# Redesigning a minibinder against a Penicillium peptidase M16 domain protein

The starting design was a 91-residue minibinder that laid its first strand alongside a strand of the target, a Penicillium peptidase M16 middle/third domain-containing protein (possibly just one domain of it). Every structure and binding outcome here was computed, and none was measured.

Target sequence: MNDLRNSLCTYPDWGYVIYRTTYSAESDTLFPDAIRFIEACIKRAFFQENKEDPTNEPNKIWAKHRSTIAQDPAQFNGASLEAIRAHFEAWVNDQGLRDDWTKWRMCMIIDEESLQTLKGTSVEALENERSENSDDELRYVKVLEAFPQTDQW

Starting design: RRWRLRYPTARLYLNDNGSLSLAAVAILEDDDGNVVPHLPLTISVPPPPDGTIDFRYRIDGDRLTVTAYLVDDDDEVVLAENEYDPTRYRR

Structure prediction before any mutation:
């Protein structure tokens, strides 16, 4: 909370950059629902982490959440993880954000593999706090760290 | 012998109870290309930016220790730690 509040004194919003690297016809159908589900999970985790704060500050901070969706079939379809990392690092550097962005040094990648794990998810079920036995389905997105930590020898 | 820490990818799991779990796979590679291909760390993380997560490693003889920290207001909180035997990859 404190780091996000401090960042929002300088920057107008917060959130992940999300790269889409799959562009099949099926992915066109699945991708919007996947984004809605991901954002719902982030929202739930954010408010769960801040449930002890009795003020309106968590609501004000959440209102500034903005996902940035990087979609470009010509550039990103099937792109390697290294190509995406390079693109994200360049984007951060071009905005002069490297030192100020260090607290949000990760981007998300939705490729075909990860998109398939999000098939059939329900924002409604999540928001209703539906209790269910673990179904052993592992839902995930891929995450890349930009500017990896320096090696130690 | 020098070692380099690399993070080819991590997974952010979207758990059924609405929580988020970060599973990182780190690669430790030496100058000869020998690798430790698997350093799994599982961390429940809030959405950013509740703090900065750092990965640090230390090699002490036959042990590689990889530690994930949450850095908040100059305090470091250990989130996860694993030990590996880096010598298992010399052959």
């Amino acid at each position: 909370m404190n780091d996000l509040r401090n960042s929002l004194c300088t920057y107008p919003d917060w959130g992940y950059v999300i790269y889409r690297t799959t562009y099949s016809a099926e992915s066109d159908t699945l991708f919007p629902d996947a984004i809605r589900f991901i954002e719902a999970c982030i929202k739930r985790a954010f408010f769960q982490e801040n449930k002890e704060d009795p003020t309106n500050e968590p609501n004000k901070i959440w209102a500034k959440h903005r996902s940035t969706i990087a979609q470009d079939p010509a550039q990103f379809n099937g792109a390697s993880l290294e190509a995406i990392r390079a693109h994200f690092e360049a984007w951060v550097n071009d905005q002069g954000l490297r030192d100020d962005w260090t607290k949000w040094r990760m981007c998300m990648i939705i490729d075909e593999e990860s998109l398939q794990t999000l098939k059939g998810t329900s924002v409604e079920a999540l928001e209703n706090e539906r209790s269910e036995n673990s179904d052993d389905e592992l839902r995930y997105v891929k995450v890349l760290e930009a500017f990896p930590q320096t090696d130690q020898w | 012998r020098r070692w380099r820490l690399r993070y080819p990818t991590a997974r952010l799991y979207l758990n059924d109870n609405g929580s988020l779990s970060l599973a990182a796979v780190a690669i430790l590679e030496d100058d000869d290309g020998n690798v430790v291909p698997h350093l799994p760390l599982t961390i429940s993380v809030p959405p950013p930016p509740d703090g900065t997560i750092d990965f640090r490693y230390r090699i002490d003889g036959d042990r590689l220790t990889v530690t994930a920290y949450l850095v908040d207001d100059d305090d470091e909180v250990v989130l996860a730690e694993n030990e590996y035997d880096p010598t298992r990859y010399r052959r």

The binder's Ala10, Leu12 and Leu14 formed backbone hydrogen bonds with the target's Val143, Val141 and Arg139, respectively. A loop, a second strand and a short helix made further contacts.

## The first strand

Round 1 combined L12W and L14D. The binder's Leu12 had rested on target Val141, and Leu14 on target Phe37, Ile38 and Cys41. Owing to these replacements, the predicted complex weakened greatly. No reliable pose emerged. Burying a charge in that hydrophobic patch was probably costly, and tryptophan may have been too bulky.

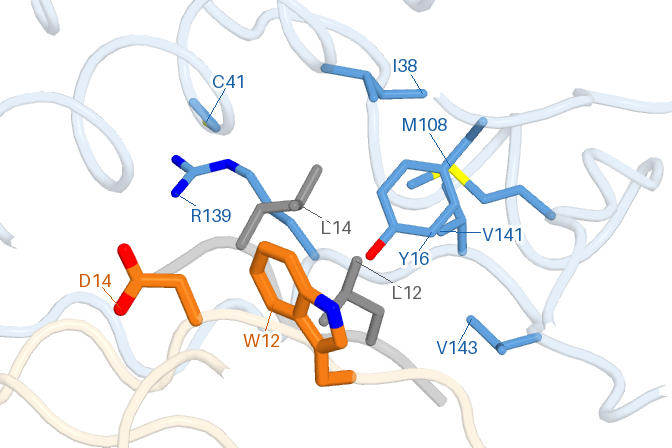
L12W and L14D laid onto the earlier pose near target Ile38, Cys41 and Val141, with old side chains gray, new ones orange and target residues blue. The close-ups each come from a single predicted structure, whose polar contacts are dashed; the discussion ignores those that don't recur across predictions.

Round 2 paired L12W with Y13W, where the binder's Tyr13 had lain against target Leu138 and Tyr140. Scoring the pair suggested much poorer binding. Again the pose was uncertain. Large rings may have crowded the paired strands, though L12W was never tested alone.

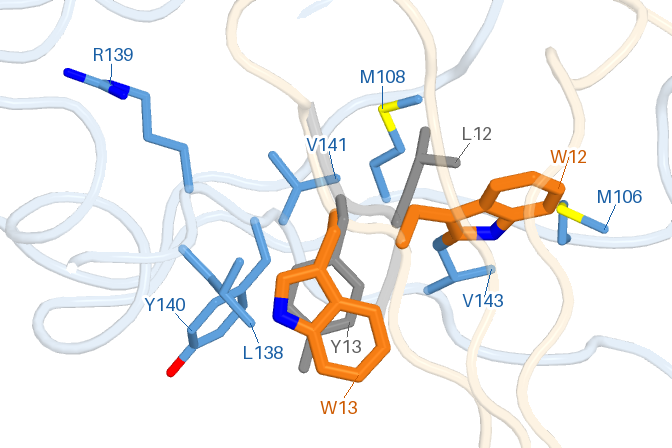
L12W and Y13W with target Leu138, Tyr140 and Val141.

## The loop and second strand

Round 3 introduced D16S and D50A. The binder's Asp16 had formed a salt bridge with target Arg139 but sat near the like-charged Asp135, while its Asp50 only grazed target Met1 and Asp3. With both adopted, the target was predicted to be held more tightly, and this became the working design.

The pose shifted: Ser16 made a backbone hydrogen bond to target Asp136, and Ala50 brushed target Thr102. The binder's Leu14 and Asn15 gained hydrogen bonds to target Arg139 and Arg44, respectively. Shedding negative charge near target aspartates plausibly outweighed the lost salt bridge.

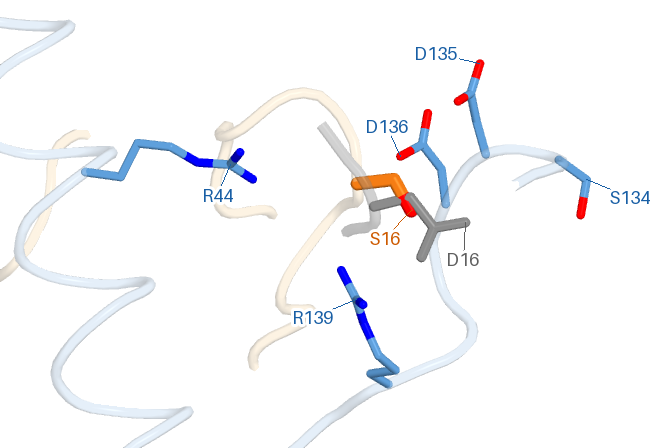
D16S with target Asp135, Asp136 and Arg139.

Round 4 tried S16D and Y57L, replacing the serine bonded to target Asp136 and a tyrosine resting on target Gln152. Owing to the pair, the modelled complex weakened. Asp16 regained its salt bridge, but the pose moved, the hydrogen bonds just gained by Leu14 and Asn15 disappeared, and Leu57 hardly reached Gln152. This fitted a preference for neutral serine, although Y57L may have contributed.

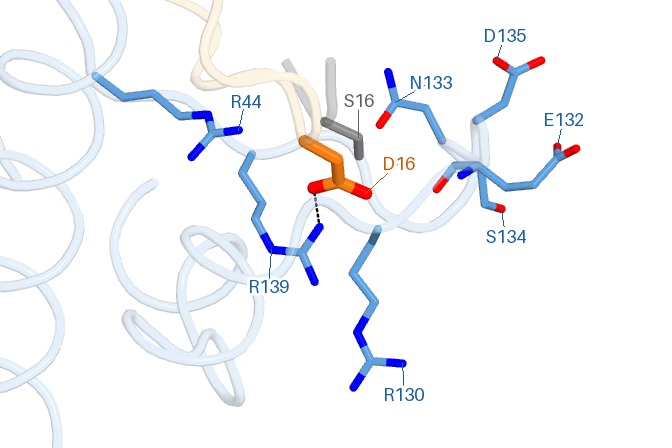
S16D with target Asn133, Asp135 and Arg139.

Round 5 made G18R and L20Q. The binder's Gly18 had skimmed target Arg44, Ala45 and Gln48, and Leu20 had covered Ala45. Scoring these suggested far poorer binding. The complex could not be modelled with confidence. Arginine may have crowded and repelled target Arg44, while glutamine would have made a poor cover for a nonpolar spot.

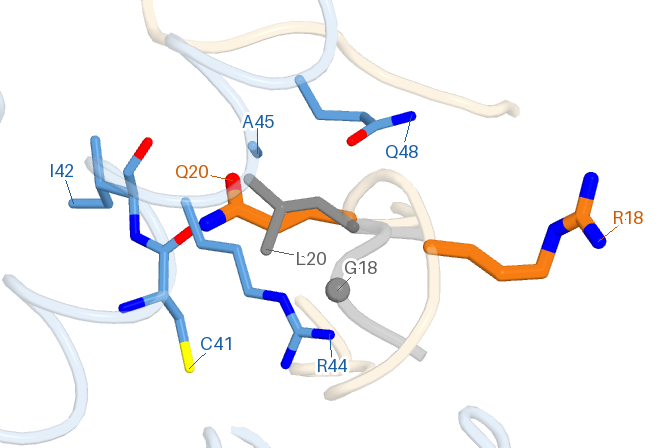
G18R and L20Q with target Arg44, Ala45 and Gln48.

## The first strand and its surroundings

Round 6 combined N15F and L79F. The binder's Asn15 had hydrogen-bonded to target Arg44 and the backbone of Glu137, whereas Leu79 had no consistent contact. Were these adopted, the prediction went, the target would be held more weakly. In a shifted pose, Phe15 merely grazed target Leu126 and Leu138, and Phe79 stayed off the interface. Losing asparagine's hydrogen-bonding amide was the likelier cause.

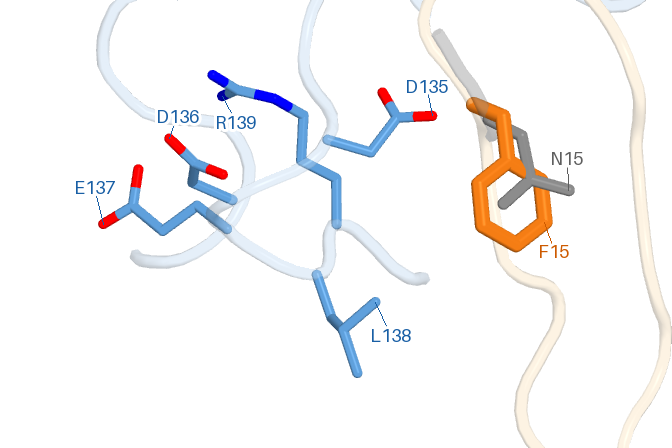
N15F with target Glu137, Leu138 and Arg139.

Round 7 replaced the same asparagine through N15L, alongside V71S at a binder position with no lasting target contact. Owing to these replacements, the computed complex weakened. Leu15 found no stable partner, and Ser71 only brushed target Leu4. As in the previous round, the binder's Leu14 lost a hydrogen bond to target Arg139, hinting that Asn15 helped position its neighbour.

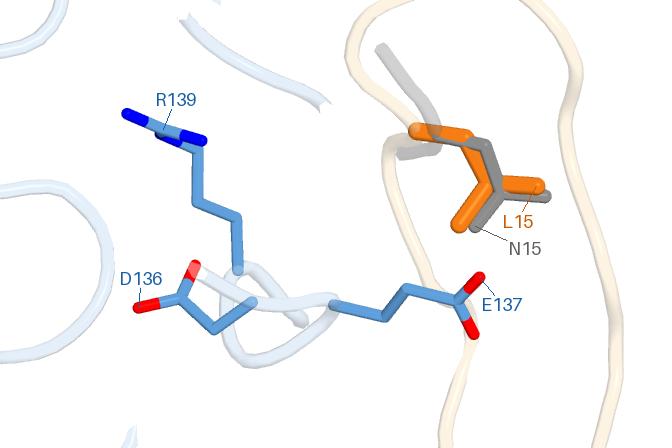
N15L with target Asp136, Glu137 and Arg139.

Round 8 brought R2K and L14V. The binder's Arg2 had leaned on target Trp153, and Leu14 on the Phe37, Ile38 and Cys41 patch. Scoring the variant suggested poorer binding. With no trustworthy pose, the reason remained a guess, but valine, though hydrophobic, may have been too short to fill the patch.

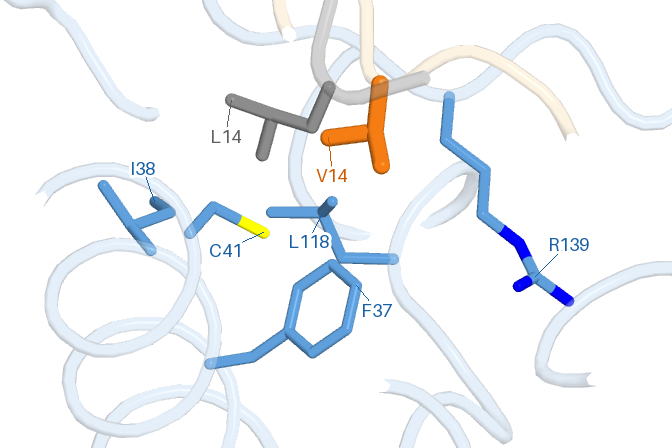
L14V with target Phe37, Ile38 and Cys41.

Round 9 joined R11Q to Y57L. The binder's Arg11 had formed a salt bridge with target Glu113 and lain against Tyr140, while Tyr57 touched target Gln152. Adopting both was expected to loosen the hold on the target. No dependable pose was found. Glutamine could not keep the charge pairing, but Y57L had also appeared in round 4, so the blame was unclear.

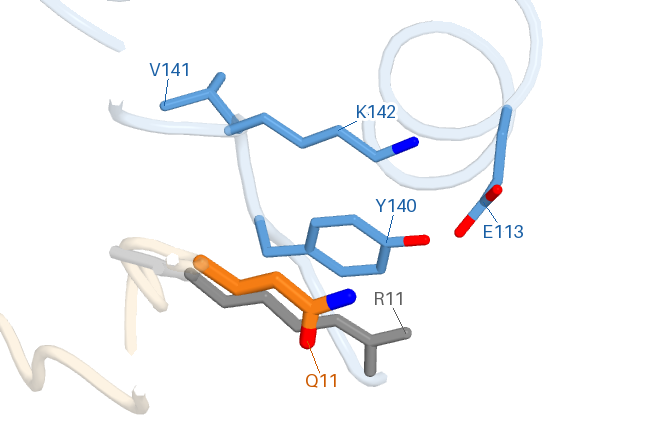
R11Q with target Glu113 and Tyr140.

## The helix and nearby strands

Round 10 tested A50V and L70R. The binder's Ala50 had just reached target Thr102, and Leu70 had no regular partner. With these replacements, the predicted complex stayed about as stable as before. Val50 settled against target Tyr16, while Arg70 made no lasting contact. Both positions seemed tolerant, but the working design was left unchanged.

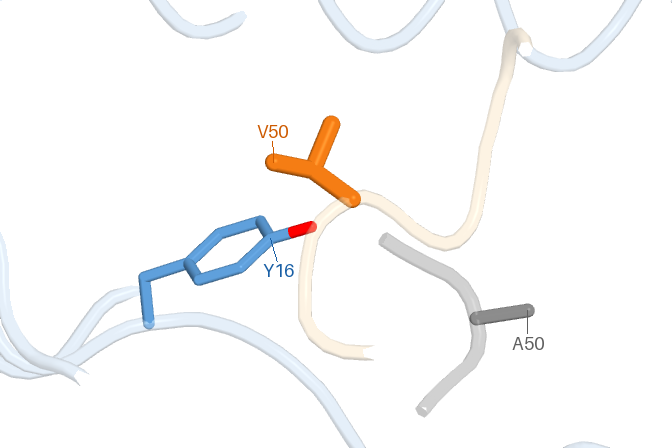
A50V beside target Tyr16, with the old binder laid onto the new pose.

Round 11 made Y13P and T52S. The binder's Tyr13 had rested on target Glu137 and Tyr140, and Thr52 on target Arg105. Scoring these suggested much poorer binding. The model gave no convincing placement. Proline was the stronger suspect, since it lacks a backbone NH and tends to distort strands.

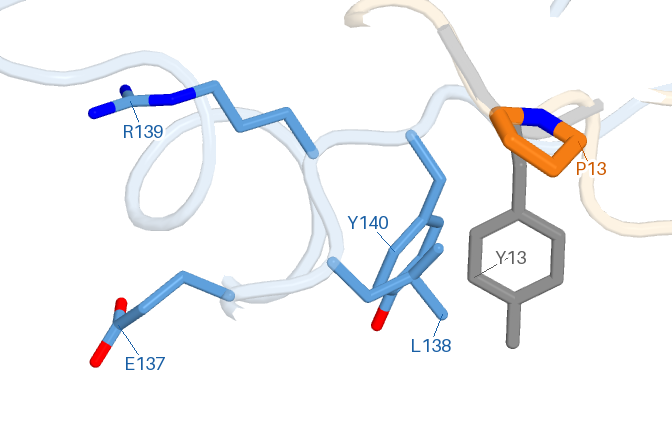
Y13P with target Glu137 and Tyr140.

Round 12 introduced P49A and D54S. The binder's Pro49 had lightly touched target Tyr16 and Thr102, and Asp54 had grazed target Gln149. With both adopted, the target was predicted to be held far more tightly, and this became the working design.

The pose shifted, with Ala49 only brushing target Leu4. Ser54 hydrogen-bonded to target Glu145, as did the backbone of binder Phe55, and binder Leu22 reached target Met106. Serine could donate a hydrogen bond to a glutamate that aspartate would have repelled, while removing proline may have let the helix resettle. Neither replacement was isolated.

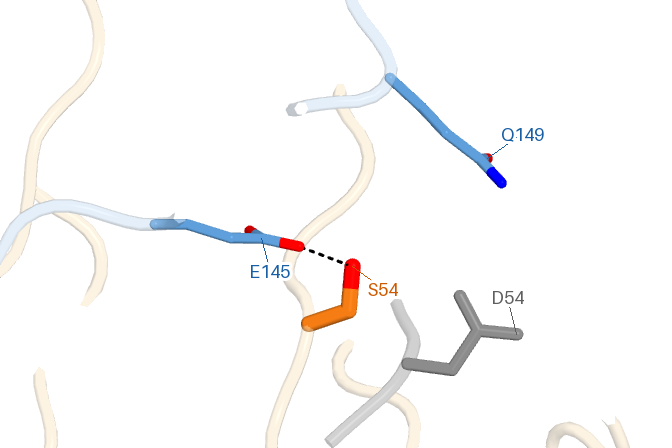
D54S with target Glu145 and Gln149.

## The end of the first strand

Round 13 combined Y13F and D73G. The binder's Tyr13 still lay on target Glu137 and Tyr140, and Asp73 scarcely touched target Trp101. With this pair, the modelled complex held about as well as before. Phe13 and Gly73 kept the same contacts, suggesting that the tyrosine hydroxyl was dispensable. Neither replacement was carried forward.

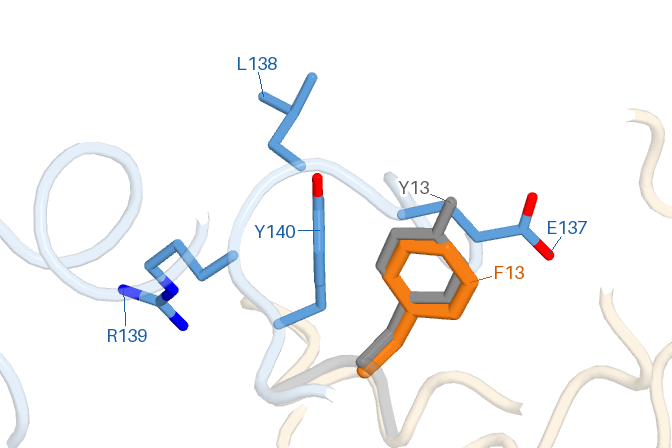
Y13F with target Glu137 and Tyr140.

Round 14 tried N15K and P47L. The binder's Asn15 had hydrogen-bonded to target Arg44, Glu137 and Arg139, while Pro47 nestled among target Trp14, Ile42, Ala45 and Phe46. Scoring the pair suggested poorer binding. Lys15 only grazed target Leu126, and Leu47 only target Tyr16 and Glu49. A polar network and a snug hydrophobic contact had both gone, and either loss could explain the result.

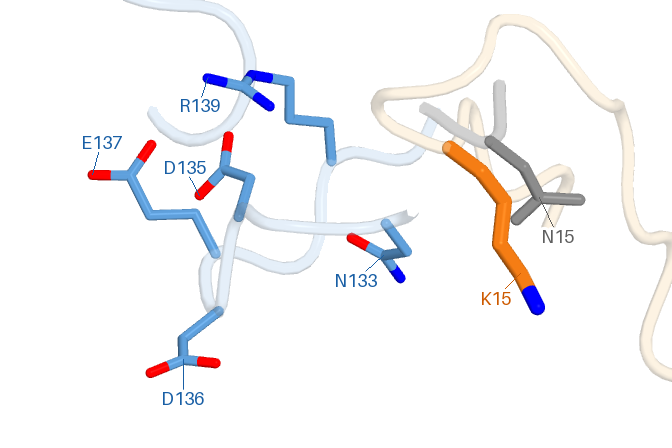
N15K with target Asp135, Glu137 and Arg139.

Round 15 made L14N and L70F. The binder's Leu14 had still filled the target's Phe37, Ile38 and Cys41 patch, and Leu70 had come to rest on target Met1. Should these be adopted, the prediction indicated, the target would be held far more weakly. No credible pose resulted. Asparagine is near leucine in size, so its polarity was the probable problem.

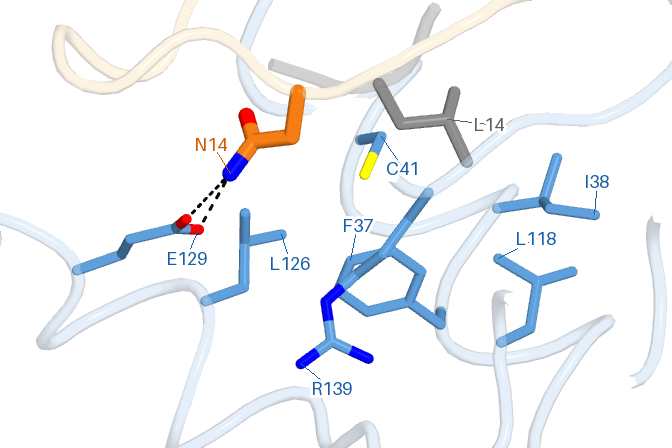
L14N with target Phe37, Ile38 and Cys41.

## What this target wants

The best design came from round 12 and carried D16S, P49A, D50A and D54S. Its interface was confidently modelled, and its predicted binding was far better than the starting design's.

Final design: RRWRLRYPTARLYLNSNGSLSLAAVAILEDDDGNVVPHLPLTISVPPPAAGTISFRYRIDGDRLTVTAYLVDDDDEVVLAENEYDPTRYRR

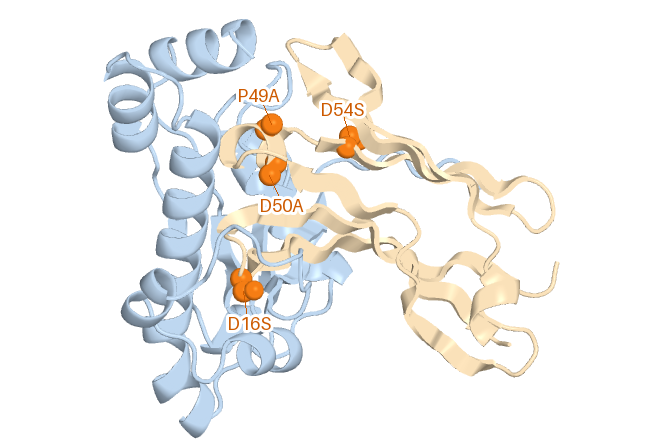
The final complex, with the target pale blue, the binder pale orange and the side chains that differ from the start as orange spheres.

Because replacements came in pairs, each positional lesson is an inference. The predictions favor an intact binder strand from Ala10 to Leu14, paired with the target's Arg139 to Val143. Along it, they favor leucine at 14 for the hydrophobic patch, tyrosine or phenylalanine at 13, and asparagine at 15 for hydrogen bonding. Binder Arg11, Leu20 and Pro47 also look worth keeping.

Facing the target's acidic Asp135, Asp136 and Glu145, the predictions favor small, neutral hydrogen-bond donors, here serines at binder positions 16 and 54. They disfavor aspartate at those positions, proline or tryptophan in the pairing strand, polar or shorter side chains at 14, and bulk at Gly18.